Client: An arginine juts from one of the target's helices, beside a loop with exposed backbone, and my minibinder lies across both. The target is a DUF3368 domain-containing protein from Gammaproteobacteria.

Target sequence: MTDQRLIISNTGQLITLEKMTDGYGFIRKLYDLILIPPTVLEELFQGQFVSAEAYLQHYAVADLLEVVEVNQKISPELEPLDIGEQEAIQLALQRGLPLLIEEEAGRTVARQLGVSISGIAGQVLKAFQENLLTAEEALNKLHELFTSRRINTRIYQGLVKTVRQKG

Starting binder, 69 residues: QLSRDEAAELFKELAEEVLFFTEKQLKRLKQKLEEGSGDAEEFLRRFFDSETAKLLALIYRTFFGDEFQ

The predicted pose of the binder on its target:
Amino acid sequence: MTDQRLIISNTGQLITLEKMTDGYGFIRKLYDLILIPPTVLEELFQGQFVSAEAYLQHYAVADLLEVVEVNQKISPELEPLDIGEQEAIQLALQRGLPLLIEEEAGRTVARQLGVSISGIAGQVLKAFQENLLTAEEALNKLHELFTSRRINTRIYQGLVKTVRQKG
Amino acid sequence: QLSRDEAAELFKELAEEVLFFTEKQLKRLKQKLEEGSGDAEEFLRRFFDSETAKLLALIYRTFFGDEFQ
Repeated sequence: MTDQRLIISNTGQLITLEKMTDGYGFIRKLYDLILIPPTVLEELFQGQFVSAEAYLQHYAVADLLEVVEVNQKISPELEPLDIGEQEAIQLALQRGLPLLIEEEAGRTVARQLGVSISGIAGQVLKAFQENLLTAEEALNKLHELFTSRRINTRIYQGLVKTVRQKG
Repeated sequence: QLSRDEAAELFKELAEEVLFFTEKQLKRLKQKLEEGSGDAEEFLRRFFDSETAKLLALIYRTFFGDEFQ
């Protein structure tokens, strides 16, 4: 009851899941709900789907993604970031929850504001360590992230070596 | 084949990519690594919860395993 696994994400990290083989299926192994501000849901469906409902049905994520309003004023430190990042970071502050975010400027500001942050590549290693992914599954997902340029060569090779050490 | 310094830098980059850190936690980790050798597992256990410590230990052993002994 008290151990529901919650996280917040910006648009870029959810797009990364869309492009991965079983990306949303993999992340469900780690989290029960991904909380997002309304702007992030809008950014996800626009240009791809006629409505938010169509997006949620296509990916079968209506029970995973929960839209939560940002009720606090946007912190001034967030002004240089795009609106989706601003709202995702502010929601994380509002809720005291960790945030999935990839872009360096956003990560730096979020961390300075006291938000704990990580990215999808880190979640692959976490799932592997928790035995939620096999080594083969983890290596395949890391390769997908590398070929889509979500992680650089150094990070990719380091994560691959880490997975292979264990297993 | 990484040198010791290259492995330390890669460890820091991987830890930042993998783990949920606040700025305070990240600064404390960096300071501990710069202060020199010690039992990394003991440091991690004192400073992080067991999930974070396990992930960090896995990464650390990958690049410094023989030196933990």

Consultant: That is the target's Arg111. The binder's first helix lies against target Arg154 and Ile155, the following loop runs along Ser116 to Ser118, and its fourth helix covers Leu125 and Thr162. Every structure and change in binding here is computed, with nothing measured. Substitutions are always in the binder, and the partners we name for them belong to the target.

Client: The first step combines E9K and E17A. Glu9 grazes Arg154, and Glu17 makes a backbone hydrogen bond with Ser118. How does it compare with the start?

Consultant: It probably underperforms. Lys9 finds no steady partner, and Ala17 only brushes Ser118, Gly119 and Gly122. Losing the hydrogen bond may matter, as may removing two acids near a basic surface.

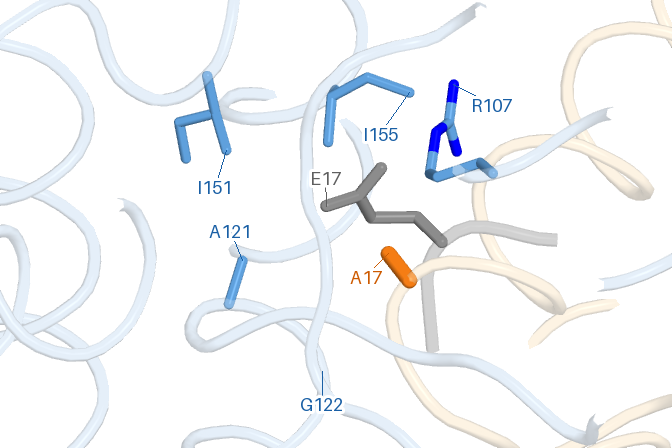
E17A near target Arg107, Gly122 and Ile155, with the old side chain gray, the new one orange and target residues blue. Only one of the repeated predictions is pictured each time, with dashes for its possible hydrogen bonds; the text counts only contacts that most of the models share.

Client: In the fourth helix, Leu55 rests on Leu125, Lys126 and Gln129, and Leu58 on Thr162 and Lys166. Do L55I and L58M enhance binding?

Consultant: No, predicted binding is about the same, so the starting design stays. Ile55 keeps only Gln129, while the flexible Met58 adds Leu125 and Gln129. One may make up for the other.

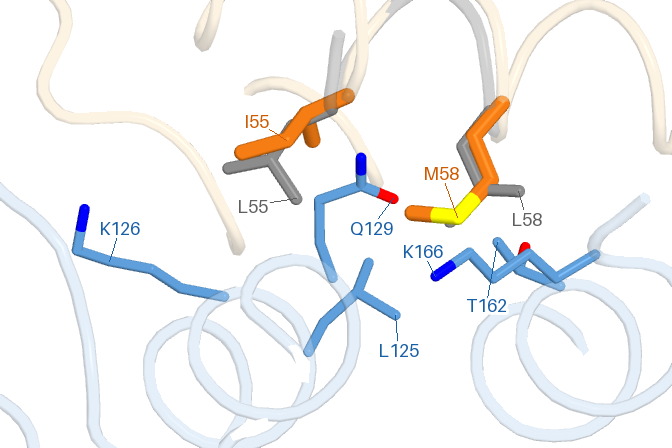
L55I and L58M with target Leu125, Lys126, Gln129, Thr162 and Lys166.

Client: Leu19, in the loop, makes only glancing contact with Ile117 and Ser118. Does L19A cost us anything?

Consultant: No, it gains predicted binding and becomes the current lead. Ala19 touches the same pair just as lightly, and Leu55 lets go of Gln129, so the contacts don't explain the gain. A small side chain may let the loop settle more easily.

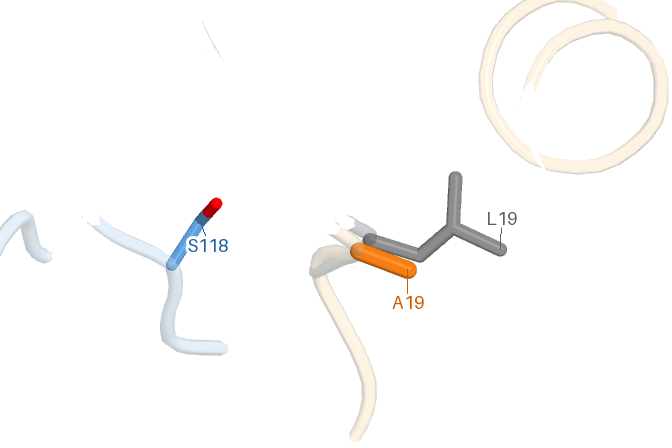
L19A beside target Ser118.

Client: Tell me whether E9T with L58N improves affinity. Glu9 skims Arg154, and Leu58 lies against Thr162 and Lys166.

Consultant: No, predicted affinity drops sharply. Thr9 has no stable contact, Asn58 hardly reaches Thr162, Gln165 and Lys166, and binder Val18 loses its hydrogen bond to Ser118. A short polar amide is likely a poor replacement for leucine's nonpolar packing, though Thr9 may contribute.

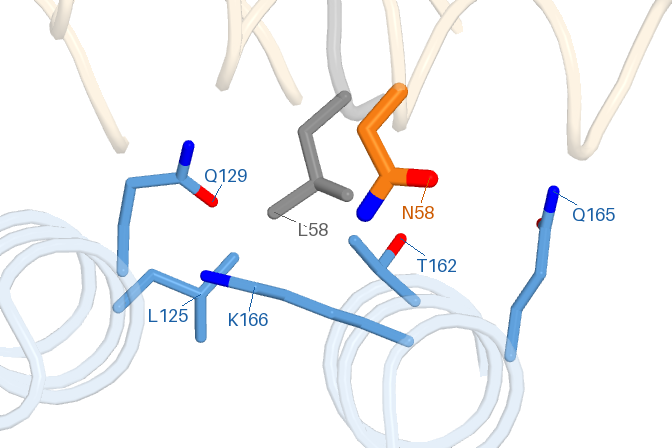
L58N near target Thr162, Gln165 and Lys166.

Client: Evaluate A19V with L55I. Ala19 brushes Ile117 and Ser118, and Leu55 now sits on Leu125 and Lys126.

Consultant: It probably falls below the current lead. Val19 adds no contact, Ile55 trades Leu125 for Gln129, and binder Glu23 loses its backbone bond to Arg111. Branching close to the backbone could strain the loop, but neither substitution is isolated.

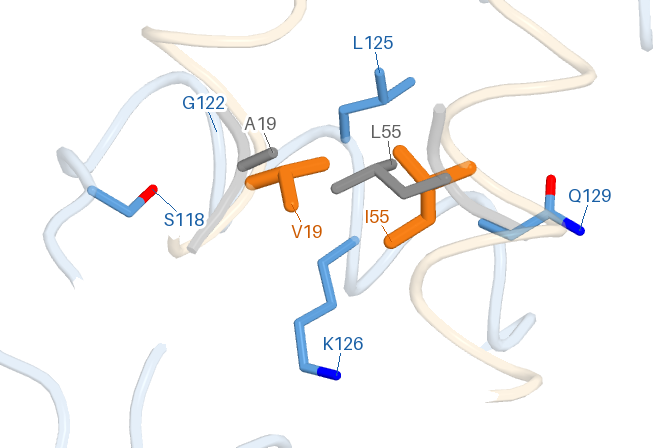
A19V and L55I with target Ser118, Leu125, Lys126 and Gln129.

Client: Do E9D and E16N enhance binding? Glu9 is at the fringe of Arg154, and Glu16 has a backbone hydrogen bond with Arg107.

Consultant: No, the pair is predicted to reduce it. Asp9 has no lasting partner, and Asn16 bonds to Arg111 instead of Arg107. A short neutral amide may suit two arginines less well than a long acid.

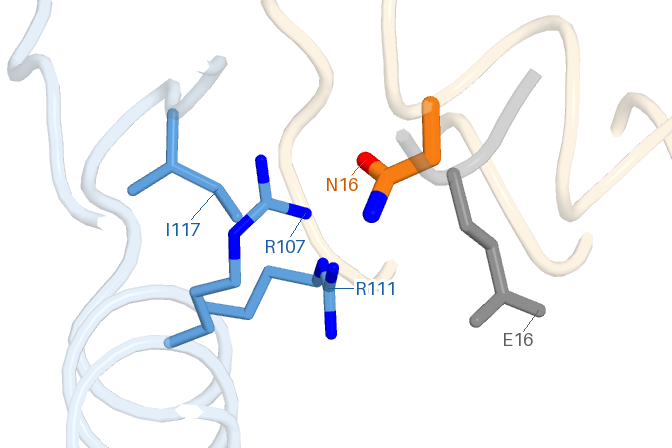
E16N with target Arg107, Arg111 and Ile117.

Client: Phe20 nestles among the target's Ile7, Pro98, Leu100, Ser116, Ile117, Ser118 and Gln123. Is there a cost to F20Y?

Consultant: Yes, some binding is lost in the prediction. The hydroxyl finds the target's Tyr31, but the ring loses Leu100 and Gln123, and the backbone bond from binder Glu23 to Arg111 goes. The pocket seems to value a snug nonpolar fit over an extra hydrogen bond.

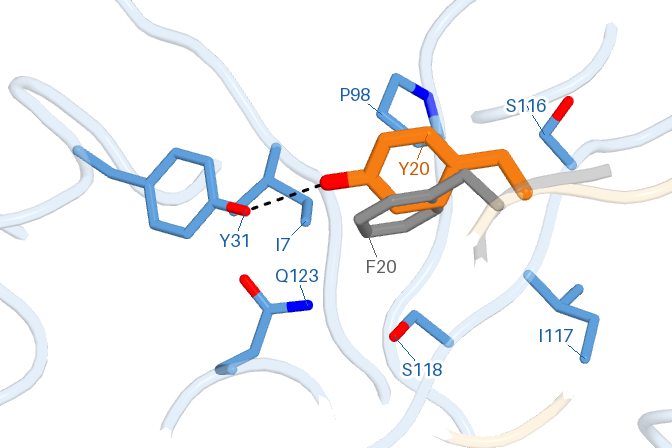
F20Y among target Ile7, Tyr31, Pro98, Ser116, Ile117, Ser118 and Gln123.

Client: Does affinity improve with F21Y and L55E? In the current lead, Phe21 lightly touches Arg111 and Val115 to Ile117, while Leu55 covers Leu125 and Lys126.

Consultant: No, expected affinity falls steeply, and the binder cannot be placed reliably. There are no new contacts to interpret. A charge against Leu125 could be costly, and so could the tyrosine.

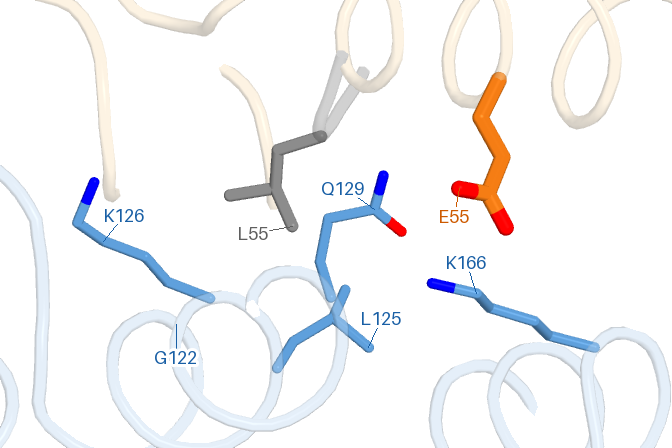
L55E, laid onto the earlier design's pose, near target Leu125, Lys126 and Gln129.

Client: Leu10 leans on Arg154, and Leu55 on Leu125 and Lys126. How do L10I and L55I compare?

Consultant: They probably match the current lead, which stays. Ile55 keeps both partners, and Ile10 slips to the edge of Arg154. New contacts, from binder Glu13 to Asn152 and Ile155 and from Glu23 to Arg111, may offset that.

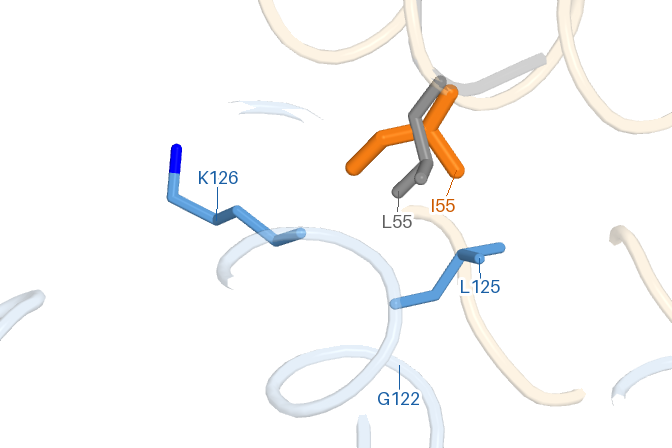
L55I with target Gly122, Leu125 and Lys126.

Client: Thr22 now lies against Gly114, and Leu58 against Thr162 and Lys166. Does the variant with T22N and L58I enhance binding?

Consultant: No, computed binding weakens. Asn22 keeps Gly114, Ile58 adds Gln129, and binder Glu23 gains a salt bridge to Arg111, so the contacts leave the loss unexplained. Isoleucine's poorer fit to a helix is one possibility.

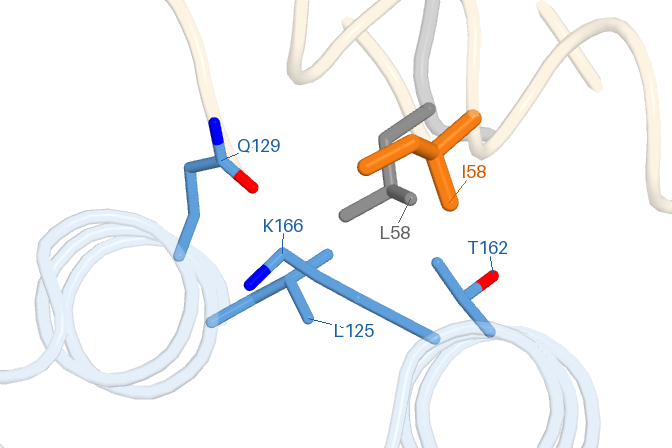
L58I with target Leu125, Gln129, Thr162 and Lys166.

Client: Thr62 fits against Lys161, Thr162 and Gln165. Does T62D cost anything?

Consultant: Yes, the predicted loss is large, and no trustworthy binding arrangement emerges. A nearby lysine doesn't guarantee that an acid will help. Aspartate lacks threonine's methyl group, and its charge probably resists being shielded from water.

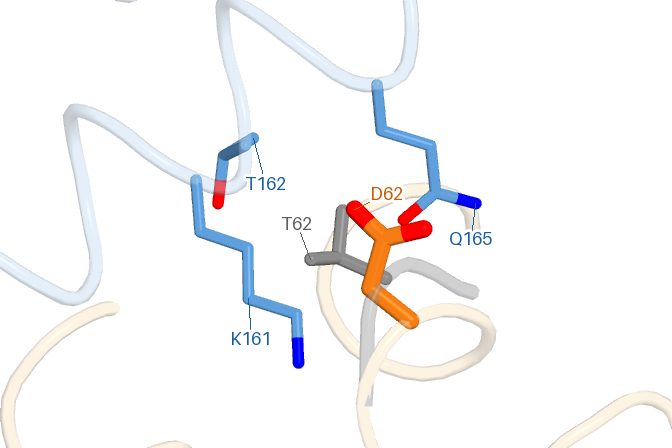
T62D, laid onto the earlier design's pose, near target Lys161, Thr162 and Gln165.

Client: Tell me whether L26I with E51L improves affinity. Leu26 rests on Arg111, and Glu51 forms a salt bridge with Lys126 while sitting near the like charge of Glu130.

Consultant: No, modelled affinity drops a long way. Ile26 still meets Arg111 and Leu51 touches Lys126 and Glu130, but the salt bridge is gone, as is binder Glu23's backbone bond to Arg111. Those losses may outweigh any relief from repulsion.

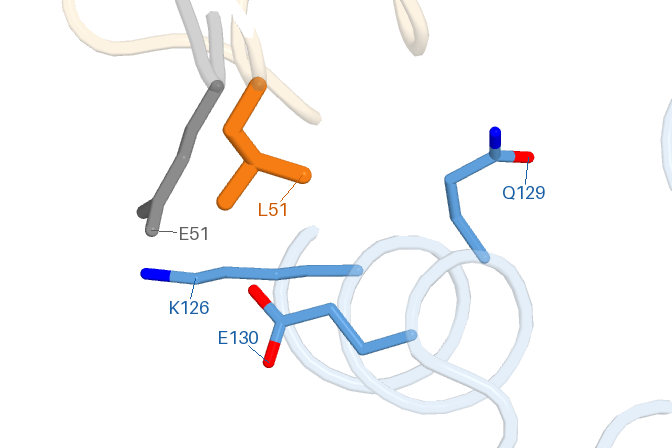
E51L with target Lys126, Gln129 and Glu130.

Client: Evaluate F21L with T22N. Phe21 skims Arg111 and Val115 to Ile117, and Thr22 touches Gly114.

Consultant: The pair probably outperforms the current lead, and it takes over. Leu21 makes a backbone-to-backbone hydrogen bond with Ile117, Asn22 stays on Gly114, and binder Glu16 gains a salt bridge to Arg111. The loop may sit better, though either substitution could be responsible.

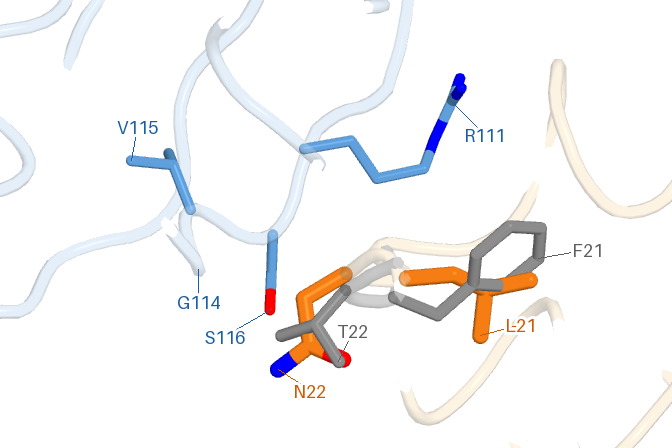
F21L and T22N with target Arg111, Gly114, Val115 and Ser116.

Client: Glu23 lies against Arg111, and their backbones share a hydrogen bond. Does E23Q enhance binding?

Consultant: No, predicted binding is essentially unaltered, so we keep Glu23. Gln23 preserves both interactions, which suggests they need no charge. Binder Glu16 loses its salt bridge to Arg111, but it and Leu21 gain backbone hydrogen bonds there, perhaps in compensation.

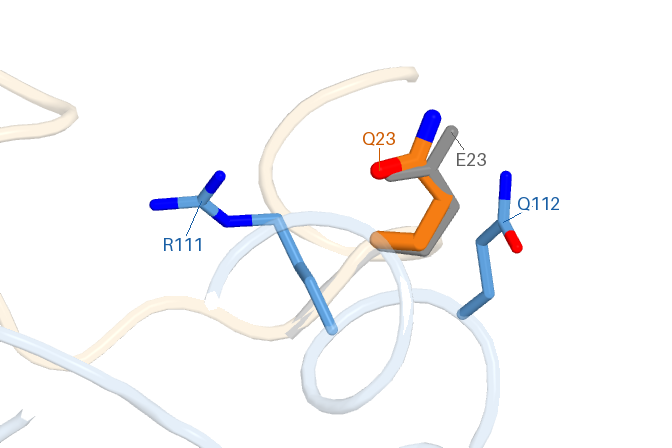
E23Q with target Arg111 and Gln112.

Client: Leu55 contacts Leu125 and Lys126, and Ile59 contacts Leu125. Do L55I and I59L cost us binding?

Consultant: No, they are predicted to gain binding, and this becomes the current lead. Ile55 adds Gln129, Leu59 spans Leu125 and Thr162, and binder Glu17 gains a backbone hydrogen bond with Arg107. The pair may fill the space between the target's helices better. No earlier variant with L55I gained, which points to Leu59 or the combination without settling it.

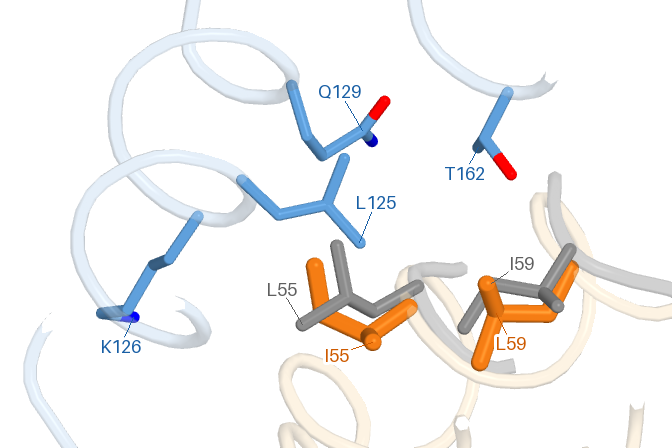
L55I and I59L with target Leu125, Lys126, Gln129 and Thr162.

Client: Do L21F and F63H improve affinity? Leu21 holds the backbone bond to Ile117, and Phe63 covers Gly158 and Lys161.

Consultant: No, predicted affinity drops heavily. Phe21 keeps that bond, but binder Glu16 loses its hold on Arg111. His63 keeps both partners and adds hydrogen bonds to Gly158's backbone and Thr162. Those may not repay the burial of a polar ring, though the returning phenylalanine could share the blame.

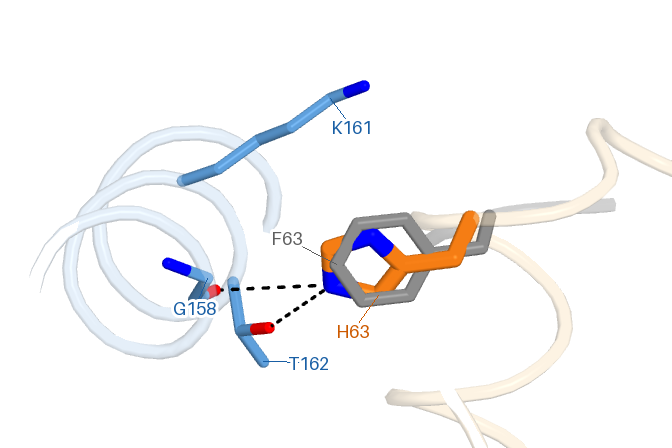
F63H with target Gly158, Lys161 and Thr162.

Client: Evaluate L21Y with K54H. Leu21 is bonded to Ile117's backbone, and Lys54 rests on Gln129.

Consultant: It probably underperforms by a wide margin. His54 keeps Gln129, but Tyr21 gives up the Ile117 bond and leans on Arg111, which loses its salt bridge with binder Glu16. The ring may compete for that arginine. Both variants with Tyr21 fare poorly, although each carries a second substitution.

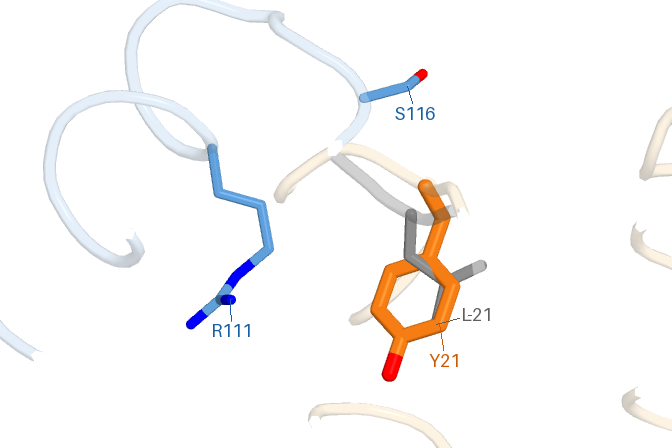
L21Y with target Arg111 and Ser116.

Client: Leu14 sits on Ile155, Gly158 and Leu159, and Phe63 on Gly158 and Lys161. Do L14I and F63Q enhance binding?

Consultant: No, they are expected to reduce it. Ile14 keeps all three partners, but Gln63 scarcely reaches Gly158. Binder Glu16 again loses Arg111, while Glu13 and Glu17 pick up other contacts. Glycine leaves a flat patch that a broad nonpolar ring probably covers best, though Ile14's effect is not separated out.

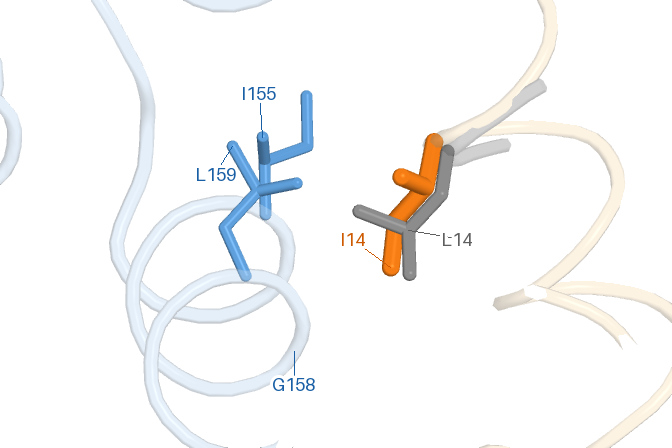
L14I with target Ile155, Gly158 and Leu159.

Client: Which design is best overall?

Consultant: The one carrying L19A, F21L, T22N, L55I and I59L. It is predicted to bind far better than the start, with a confidently modelled interface.

Final binder: QLSRDEAAELFKELAEEVAFLNEKQLKRLKQKLEEGSGDAEEFLRRFFDSETAKILALLYRTFFGDEFQ

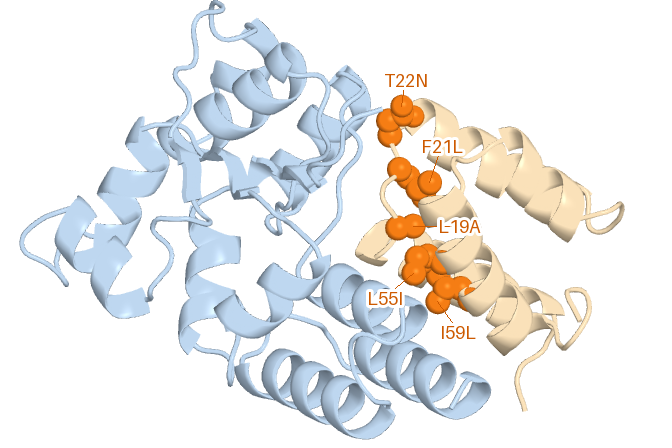
The whole final complex, with the target pale blue, the binder pale orange and side chains that differ from the start as orange spheres.

Client: So what does this target want from a binder?

Consultant: In the binder's loop, the predictions favor phenylalanine at 20 for the pocket by Pro98 and Leu100, alanine at 19, and leucine at 21 paired with asparagine at 22. Backbone bonds from positions 21 and 23 fasten this stretch to target Ile117 and Arg111, and 23 accepts glutamate or glutamine.

They also favor nonpolar packing from the helices: Leu14 on target Ile155 and Leu159; Ile55, Leu58 and Leu59 around Leu125 and Thr162; and Phe63 over Gly158, with an uncharged threonine at 62. Around that core, the best design sets Glu13 against target Arg154, Glu16 and Glu17 by Arg107 and Arg111, and Glu51 against Lys126.

The clearest substitutions to avoid are tyrosine at 20 and aspartate at 62. On the less certain evidence of paired substitutions, the predictions also disfavor tyrosine at 21, polar or charged side chains at 55, 58 and 63, and removing the acids at 16, 17 and 51.